A tyrosine stands on one of the target's helices, flanked by leucines and a valine, with a phenylalanine and the open edge of a β-strand nearby. This site belongs to a putative transposase from Lachnoclostridium, a YhgA-like domain-containing protein, and its partner here is a 93-residue minibinder. Nothing has been measured: every structure and outcome below is a computed prediction.

Target sequence: MDLINTEEYPQADRQYKDRLFRFIFQRPADLLDLYNAVNGTDYSDPGALECETVMLNINYGHNRALMEKCRRLKEYAIFVATVRENLERPLPLREAVAEAVDTCIENNALRDILLEQKAEVIQMVLETFDQEKYEKAMHQEGYEDGYQDGRRDLLRELIQKKLAKGRSIEAIAGELEVAPETVQELAKQT

Starting binder: NKAEFIPISEDIYSYTASAEEGDFELVFFLNLKKKKLILLYLTDDDELSEEIEERLESAEEEFKEKIKDIKNEEEVKEFFEEAHEIMDEIFNQ

Here is the predicted structure of the unmutated complex.
């Protein structure tokens, strides 16, 4: 059955990343910070510029130097990754998204925006998901479990090795760029 | 399908846009005084086909030529809308 028809809710595609990006970067100050970060990564020949065009891929994992100079962009990428990770768990959709928001607030990723506009961000993410398809995917958990089990097994192994070397949970979270709660959860499974 | 044009400082304009089908996000910055265009793109896939990369290189050269003659905010808006359309064609085919 079509949940969108009963809620008078137009079918949203899976574009929450797009809507969230625009929601975050609608502020001129944040756009200016992004612009300055790109320029601070000096791609230019200093002596020859009349017209210059720069095209950059900013998907997570690309242009890491830019991510280190533009904290807002890095925080966006962390939020997207946190939502995706939580959606792979057997949680109701709303709970998975709300928990990701809380995780990012605790980890100081988009904290100011999420504290101020928590309900709006949660609603935006929920509206862009096909909730029926999400619930079917959770019931078809065997596929997601196989793929994500491998990823989680690797993270767990890396975490155990770092713990054996005496690293703290906070240090491990920073080195692996994951939430301290994720490190704690994965560390419990020996 | 939505786009937002935002002047972010005296000579710098931004344009945040989505693909018509929502498969990518774009941020354009144009420094009108320096004639410098910065285009950032975010796609669902991390890797692009060789054909798309070649078309991006061609678009880069086309944009470089088009920005030489832009003189005011209205022309910046027109360029962003045209460039958005070109990028949409590239990523959708």
């Amino acid at each position: 059955m079509d949940l969108i028809n009963t809620e008078e809710y137009p079918q949203a595609d899976r574009q929450y990343k797009d809507r969230l990006f625009r929601f975050i970067f609608q502020r001129p100050a944040d756009l200016l910070d992004l612009y300055n970060a790109v320029n601070g990564t000096d791609y230019s020949d200093p002596g020859a510029l009349e017209c210059e065009t720069v095209m950059l891929n900013i998907n997570y994992g690309h242009n890491r130097a830019l991510m280190e100079k533009c904290r807002r962009l890095k925080e966006y990428a962390i939020f997207v990754a946190t939502v995706r990770e939580n959606l792979e768990r057997p949680l109701p959709l709303r709970e998975a998204v709300a928990e990701a928001v809380d995780t990012c607030i605790e980890n100081n990723a988009l904290r100011d925006i999420l504290l101020e506009q928590k309900a709006e961000v949660i609603q935006m993410v929920l509206e862009t998901f096909d909730q029926e398809k999400y619930e079917k995917a959770m019931h078809q958990e065997g596929y997601e479990d196989g793929y994500q089990d491998g990823r989680r097994d690797l993270l767990r192994e890396l975490i155990q090795k770092k713990l054996a070397k005496g690293r703290s949970i906070e240090a491990i979270a920073g080195e692996l760029e994951v939430a301290p709660e994720t490190v704690q959860e994965l560390a419990k499974q020996t | 399908n939505k786009a937002e044009f935002i002047p972010i400082s005296e000579d710098i304009y931004s344009y945040t846009a989505s693909a018509e089908e929502g498969d990518f996000e774009l941020v354009f910055f144009l420094n009108l005084k320096k004639k410098k265009l910065i285009l950032l793109y975010l796609t669902d896939d991390d890797e692009l086909s060789e054909e798309i990369e070649e078309r991006l290189e061609s678009a880069e050269e086309e944009f470089k030529e088009k920005i030489k003659d832009i003189k005011n905010e209205e022309e910046v808006k027109e360029f962003f809308e045209e460039a958005h359309e070109i990028m949409d064609e590239i990523f959708n085919q």

The binder's fourth strand pairs with the target's edge strand, using the backbones of L37, L39 and Y41. Binder I12, F29 and I38 gather around the tyrosine, target Y35, while the binder's first helix lies over target C51, T53 and M55. Each variant is compared with its parent, the best design up to that point, and mutations always refer to the binder.

I38V with E60S appears neutral for predicted binding, so the parent stays. The shorter valine keeps target V38 but loses Y35, while the serine trades contact with target T53 and M55 for a hydrogen bond to T53. These small changes may offset each other.

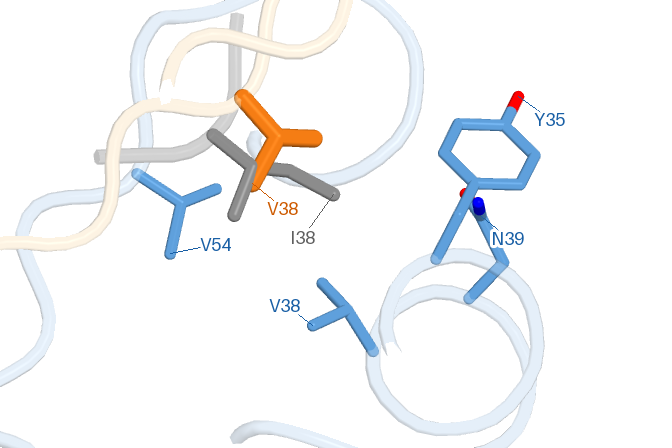
I38V beside target Y35, V38, N39 and V54, with the old side chain gray, the new one orange and target residues blue. Here and below, any dashes link polar atoms that lie close in one sampled model; some don't hold up in repeat predictions, and the text doesn't count them.

It would seem that E21A with D23Q leaves predicted affinity about where it was, and neither is kept. Both positions lie in a binder loop and make no lasting contact with the target before or after, which probably explains why their charges matter little here.

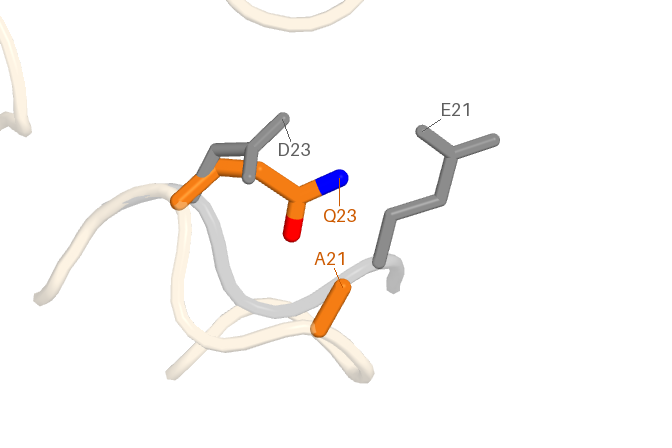
E21A and D23Q, with the old binder laid onto the new pose and no target residue near enough to draw.

When introduced together, V27S, L37I and Y41M impair predicted binding and are discarded. In the parent, V27 rests on target F21, while L37 and Y41 belong to the pairing strand and touch target T53, L56 and N57. The variant cannot be placed reliably on the target. Lost nonpolar contact is a plausible cause, but no single mutation can be blamed.

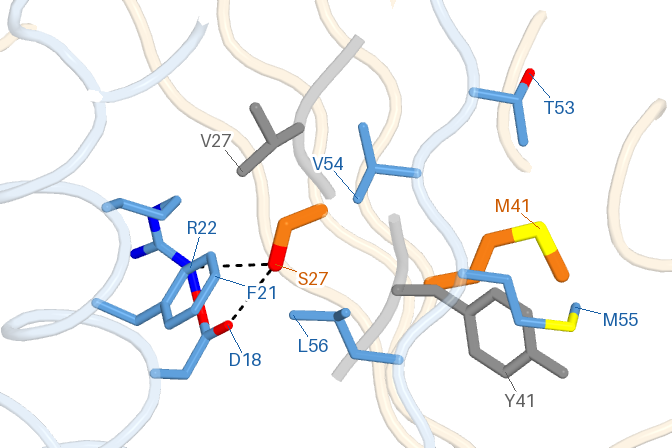
Y41M and V27S near target D18, F21, R22 and T53 to L56.

Judged against the parent, the G22N, K36F, D45E variant has a looser predicted hold and is dropped. Its position on the target is also uncertain. Originally, G22 grazes target Q15, the backbone of D45 bonds to target N59, and K36 forms a hydrogen bond with target N39 and a salt bridge with E52. Phenylalanine can supply neither of the lysine's bonds, which may contribute.

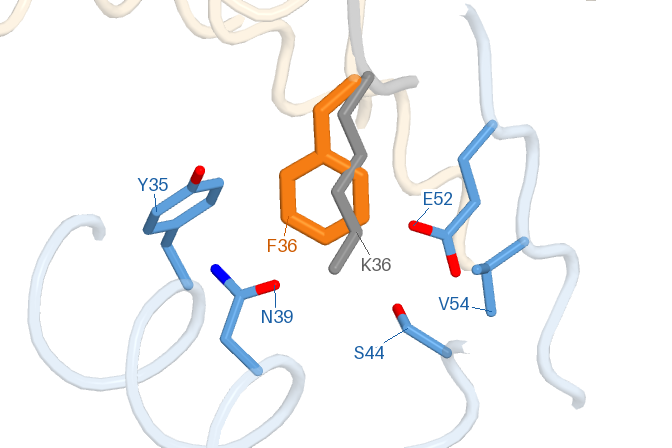
K36F near target Y35, N39, S44, E52 and V54, with the variant laid onto the parent's pose.

A3G with L56Y likely makes a far tighter binder, and this variant becomes the parent. On the binder's first helix, the leucine only brushes target M55, whereas the tyrosine lies against it; aromatic rings are good partners for methionine. Position 3 still hardly reaches target R22, but neighboring binder E4 gains a salt bridge to it, perhaps helped by glycine's flexibility. Either mutation could account for the gain.

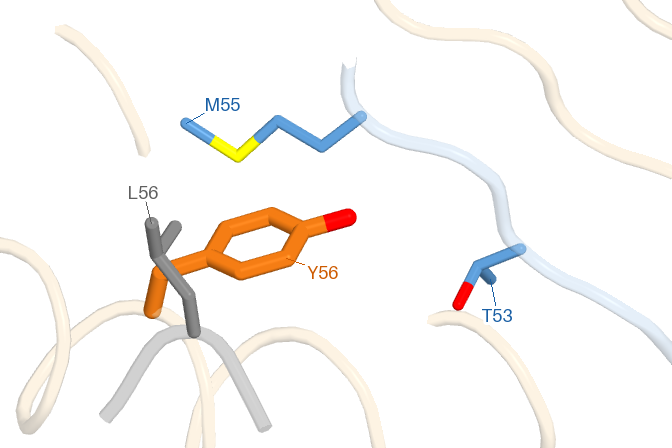
L56Y beside target T53 and M55.

With F29L, binding is expected to stay level, and the phenylalanine is retained. From the third strand, leucine still reaches target L34 and Y35 but loses L31. This pocket apparently needs no aromatic ring from the binder.

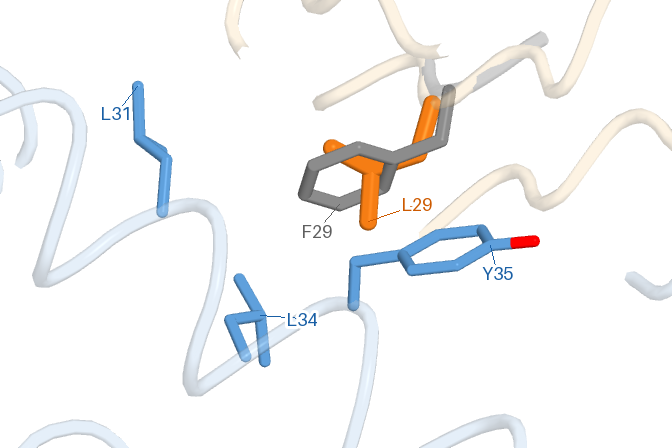
F29L among target L31, L34 and Y35.

E25L appears to boost binding in the prediction and is carried forward. The glutamate, also on the third strand, hydrogen-bonds to the backbone of target D18 but sits close to that residue's negative charge. Leucine nestles against target K17, D18, F21 and Y76. Removing the repulsion and covering nonpolar surface probably outweigh the lost bond.

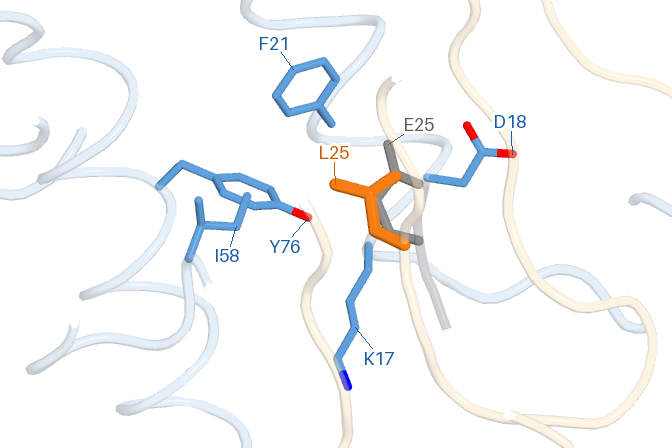
E25L among target K17, D18, F21, I58 and Y76.

L37R seems to leave modelled affinity unchanged and is not adopted. Arginine preserves the backbone bonds to target E52 and V54, still lies on T53, and adds a hydrogen bond to it. Pairing depends on the main chain, which may explain why so different a side chain is tolerated.

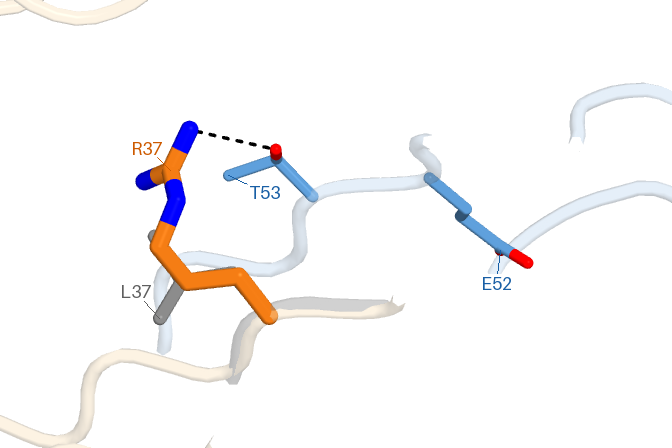
L37R beside target E52 and T53.

Introducing K34Y and L40T severely impairs predicted binding, so the parent stands. In a loop, the tyrosine replaces a glancing contact with target E50 by contacts with target Y43 and L49. On the pairing strand, threonine keeps target L56 and I58 but loses the leucine's contact with L34. A short, polar side chain in this oily recess is the likelier culprit, although the two mutations are not separated.

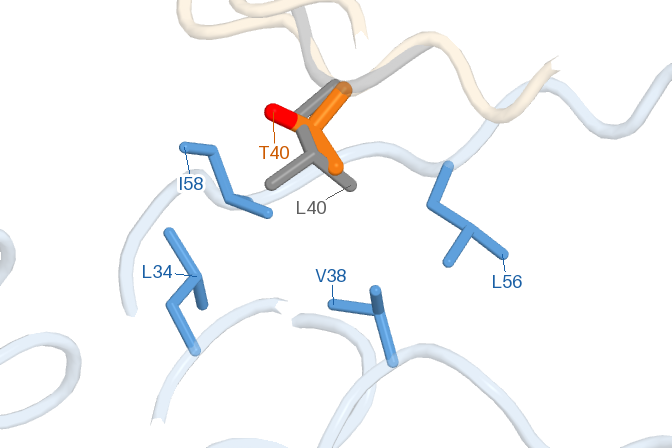
L40T facing target L34, V38, L56 and I58.

The I12T, L42F, E60S variant is predicted to hold the target more loosely and is set aside. T12 still meets target Y35, while S60 loses target M55 and scarcely reaches T53. F42 retains the leucine's partners, target K17, I58, Y76 and V80, and adds N59 and A77. Touching more residues is evidently no guarantee of a better fit, and the contacts do not single out a cause.

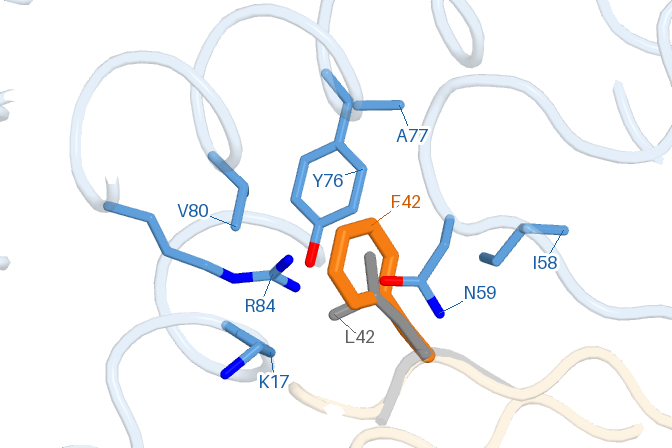
L42F among target K17, I58, N59, Y76, A77, V80 and R84.

K36Y, L40K and K68L together likely make a much looser binder, and none is kept. The binder shifts on the target. Position 36 gives up its hydrogen bond to target N39 and moves from E52 to E50, while position 68 moves from target C51 to L49. K40 loses target L34 and I58 and lies among V38, V54 and L56. Placing a charge among these nonpolar residues is probably costly, consistent with the earlier loss when threonine occupies this position.

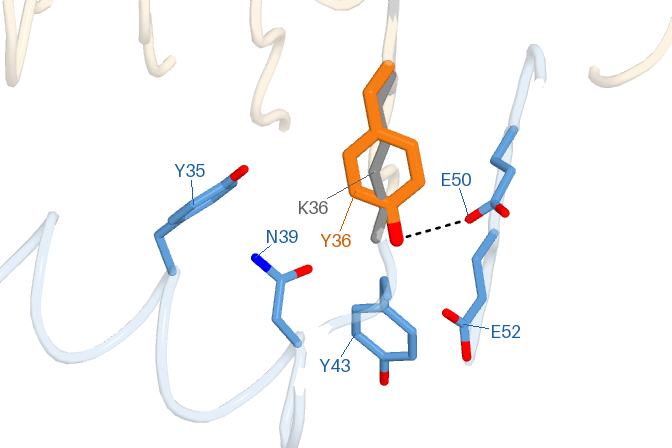
K36Y near target Y35, N39, Y43, E50 and E52, with the old binder laid onto the new pose.

With S18M and L39I, binding is expected to match that of the parent, which stays. Methionine exchanges the serine's hydrogen bond to target D18 for broader contact with Q15, K17 and D18, possibly an even trade. Isoleucine reproduces the leucine's backbone bonds to target V54 and L56 and its contact with M55.

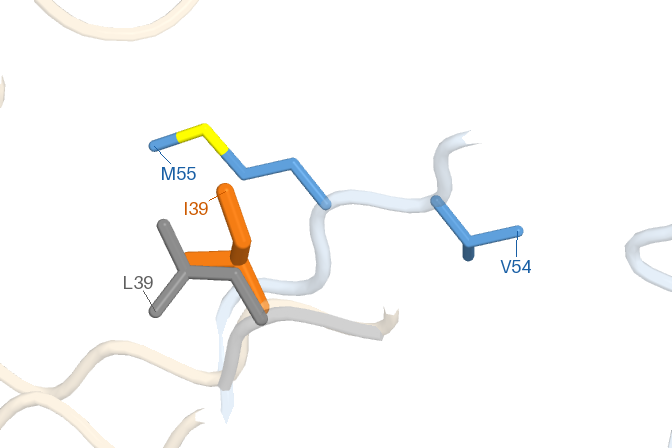
L39I beside target V54 and M55.

The combination of K2N, S18G and L42Q appears to compromise predicted binding and is passed over. N2 gains a backbone bond to target R22, and G18 bonds to target D18 only through its backbone. Q42 hydrogen-bonds to target Y76 and touches N59, but loses V80. This largely nonpolar pocket may suit leucine better than either a polar amide or the bulkier phenylalanine, though neither is tested alone.

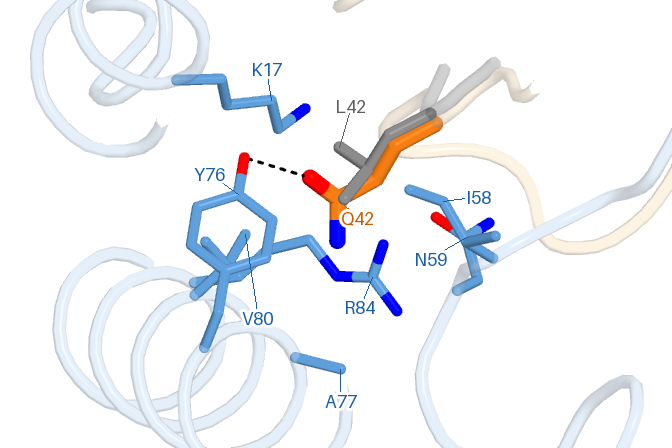
L42Q among target K17, I58, N59, Y76, A77, V80 and R84.

It would seem that T16V, A17Q and Y56P raise predicted affinity, and this variant becomes the parent. V16 keeps target R22 and swaps F21 for L31, Q17 just grazes R22, and P56 sits on target T53 where the tyrosine had engaged M55. The whole binder shifts, with its strand pairing displaced by two residues, and binder E20 gains salt bridges to target R19 and R22. The benefit may come from this new seating, and cannot be assigned to one mutation.

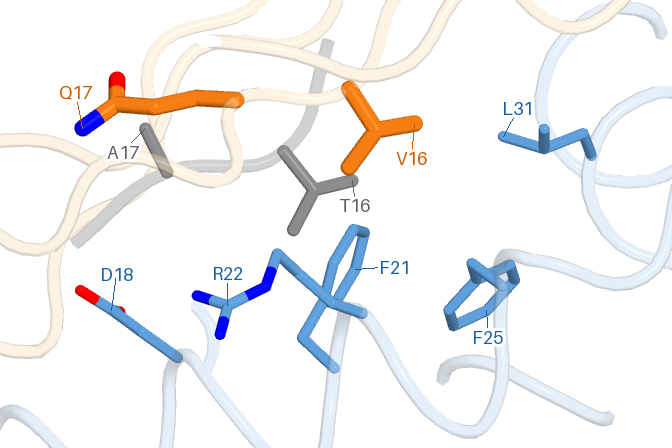
T16V and A17Q near target D18, F21, R22, F25 and L31.

When introduced into this binder, P56V and F63Y sharply impair modelled binding and are not retained. Valine makes only marginal contact with target T53, while the tyrosine lies on target C51 as the phenylalanine did. Binder E20 loses both salt bridges. The local changes look too small to explain the drop; proline may help maintain the parent's seating.

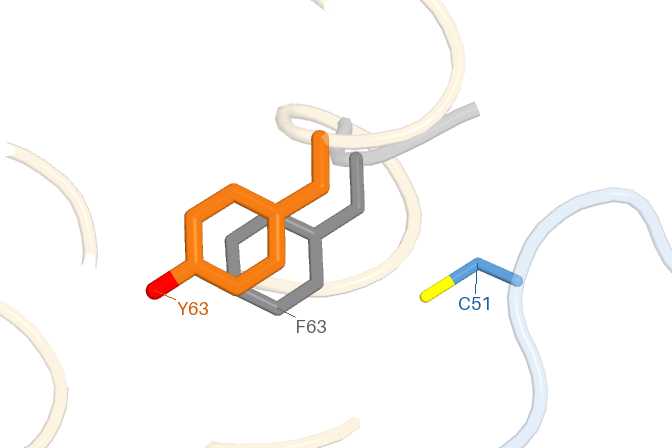
F63Y beside target C51.

The best design overall carries A3G, T16V, A17Q, E25L and, by way of tyrosine, L56P. It is predicted to bind far better than the starting binder, with a confidently modelled interface.

Final binder: NKGEFIPISEDIYSYVQSAEEGDFLLVFFLNLKKKKLILLYLTDDDELSEEIEERPESAEEEFKEKIKDIKNEEEVKEFFEEAHEIMDEIFNQ

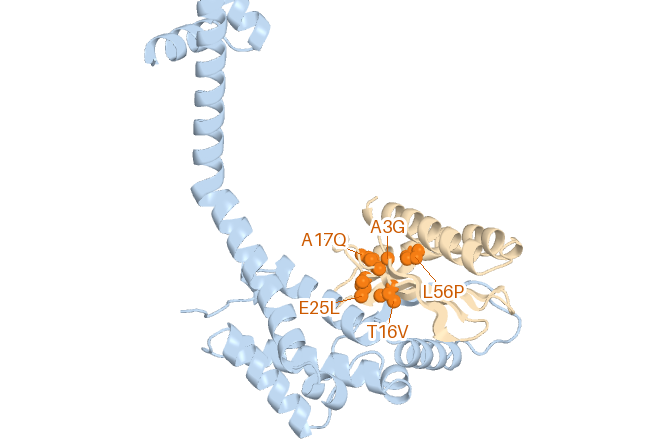
The final complex, with the target pale blue, the binder pale orange and side chains that differ from the start as orange spheres.

The predictions favor a binder that pairs its backbone with target E50 to I58, here through positions 37, 39, 41 and 43, and covers the adjoining helices with nonpolar side chains. Binder I6, I8, I12, F29 and I38 cover the patch around target L31 and Y35, with leucine also acceptable at 29. Binder V27 and L25 cover target F21, and leucine in place of an acid beside target D18 is the one improvement traced to a single mutation.

With less certainty, since these positions change only alongside others, the predictions favor leucine at binder positions 40 and 42, lysine at 36 to bond with target N39, and P56 with F63 over target T53 and C51. At the rim, binder E20 and D44 complement target R19, R22 and K17. The changes to avoid are a like charge beside target D18, polar or charged side chains at binder position 40, and a bulkier or more polar residue at 42.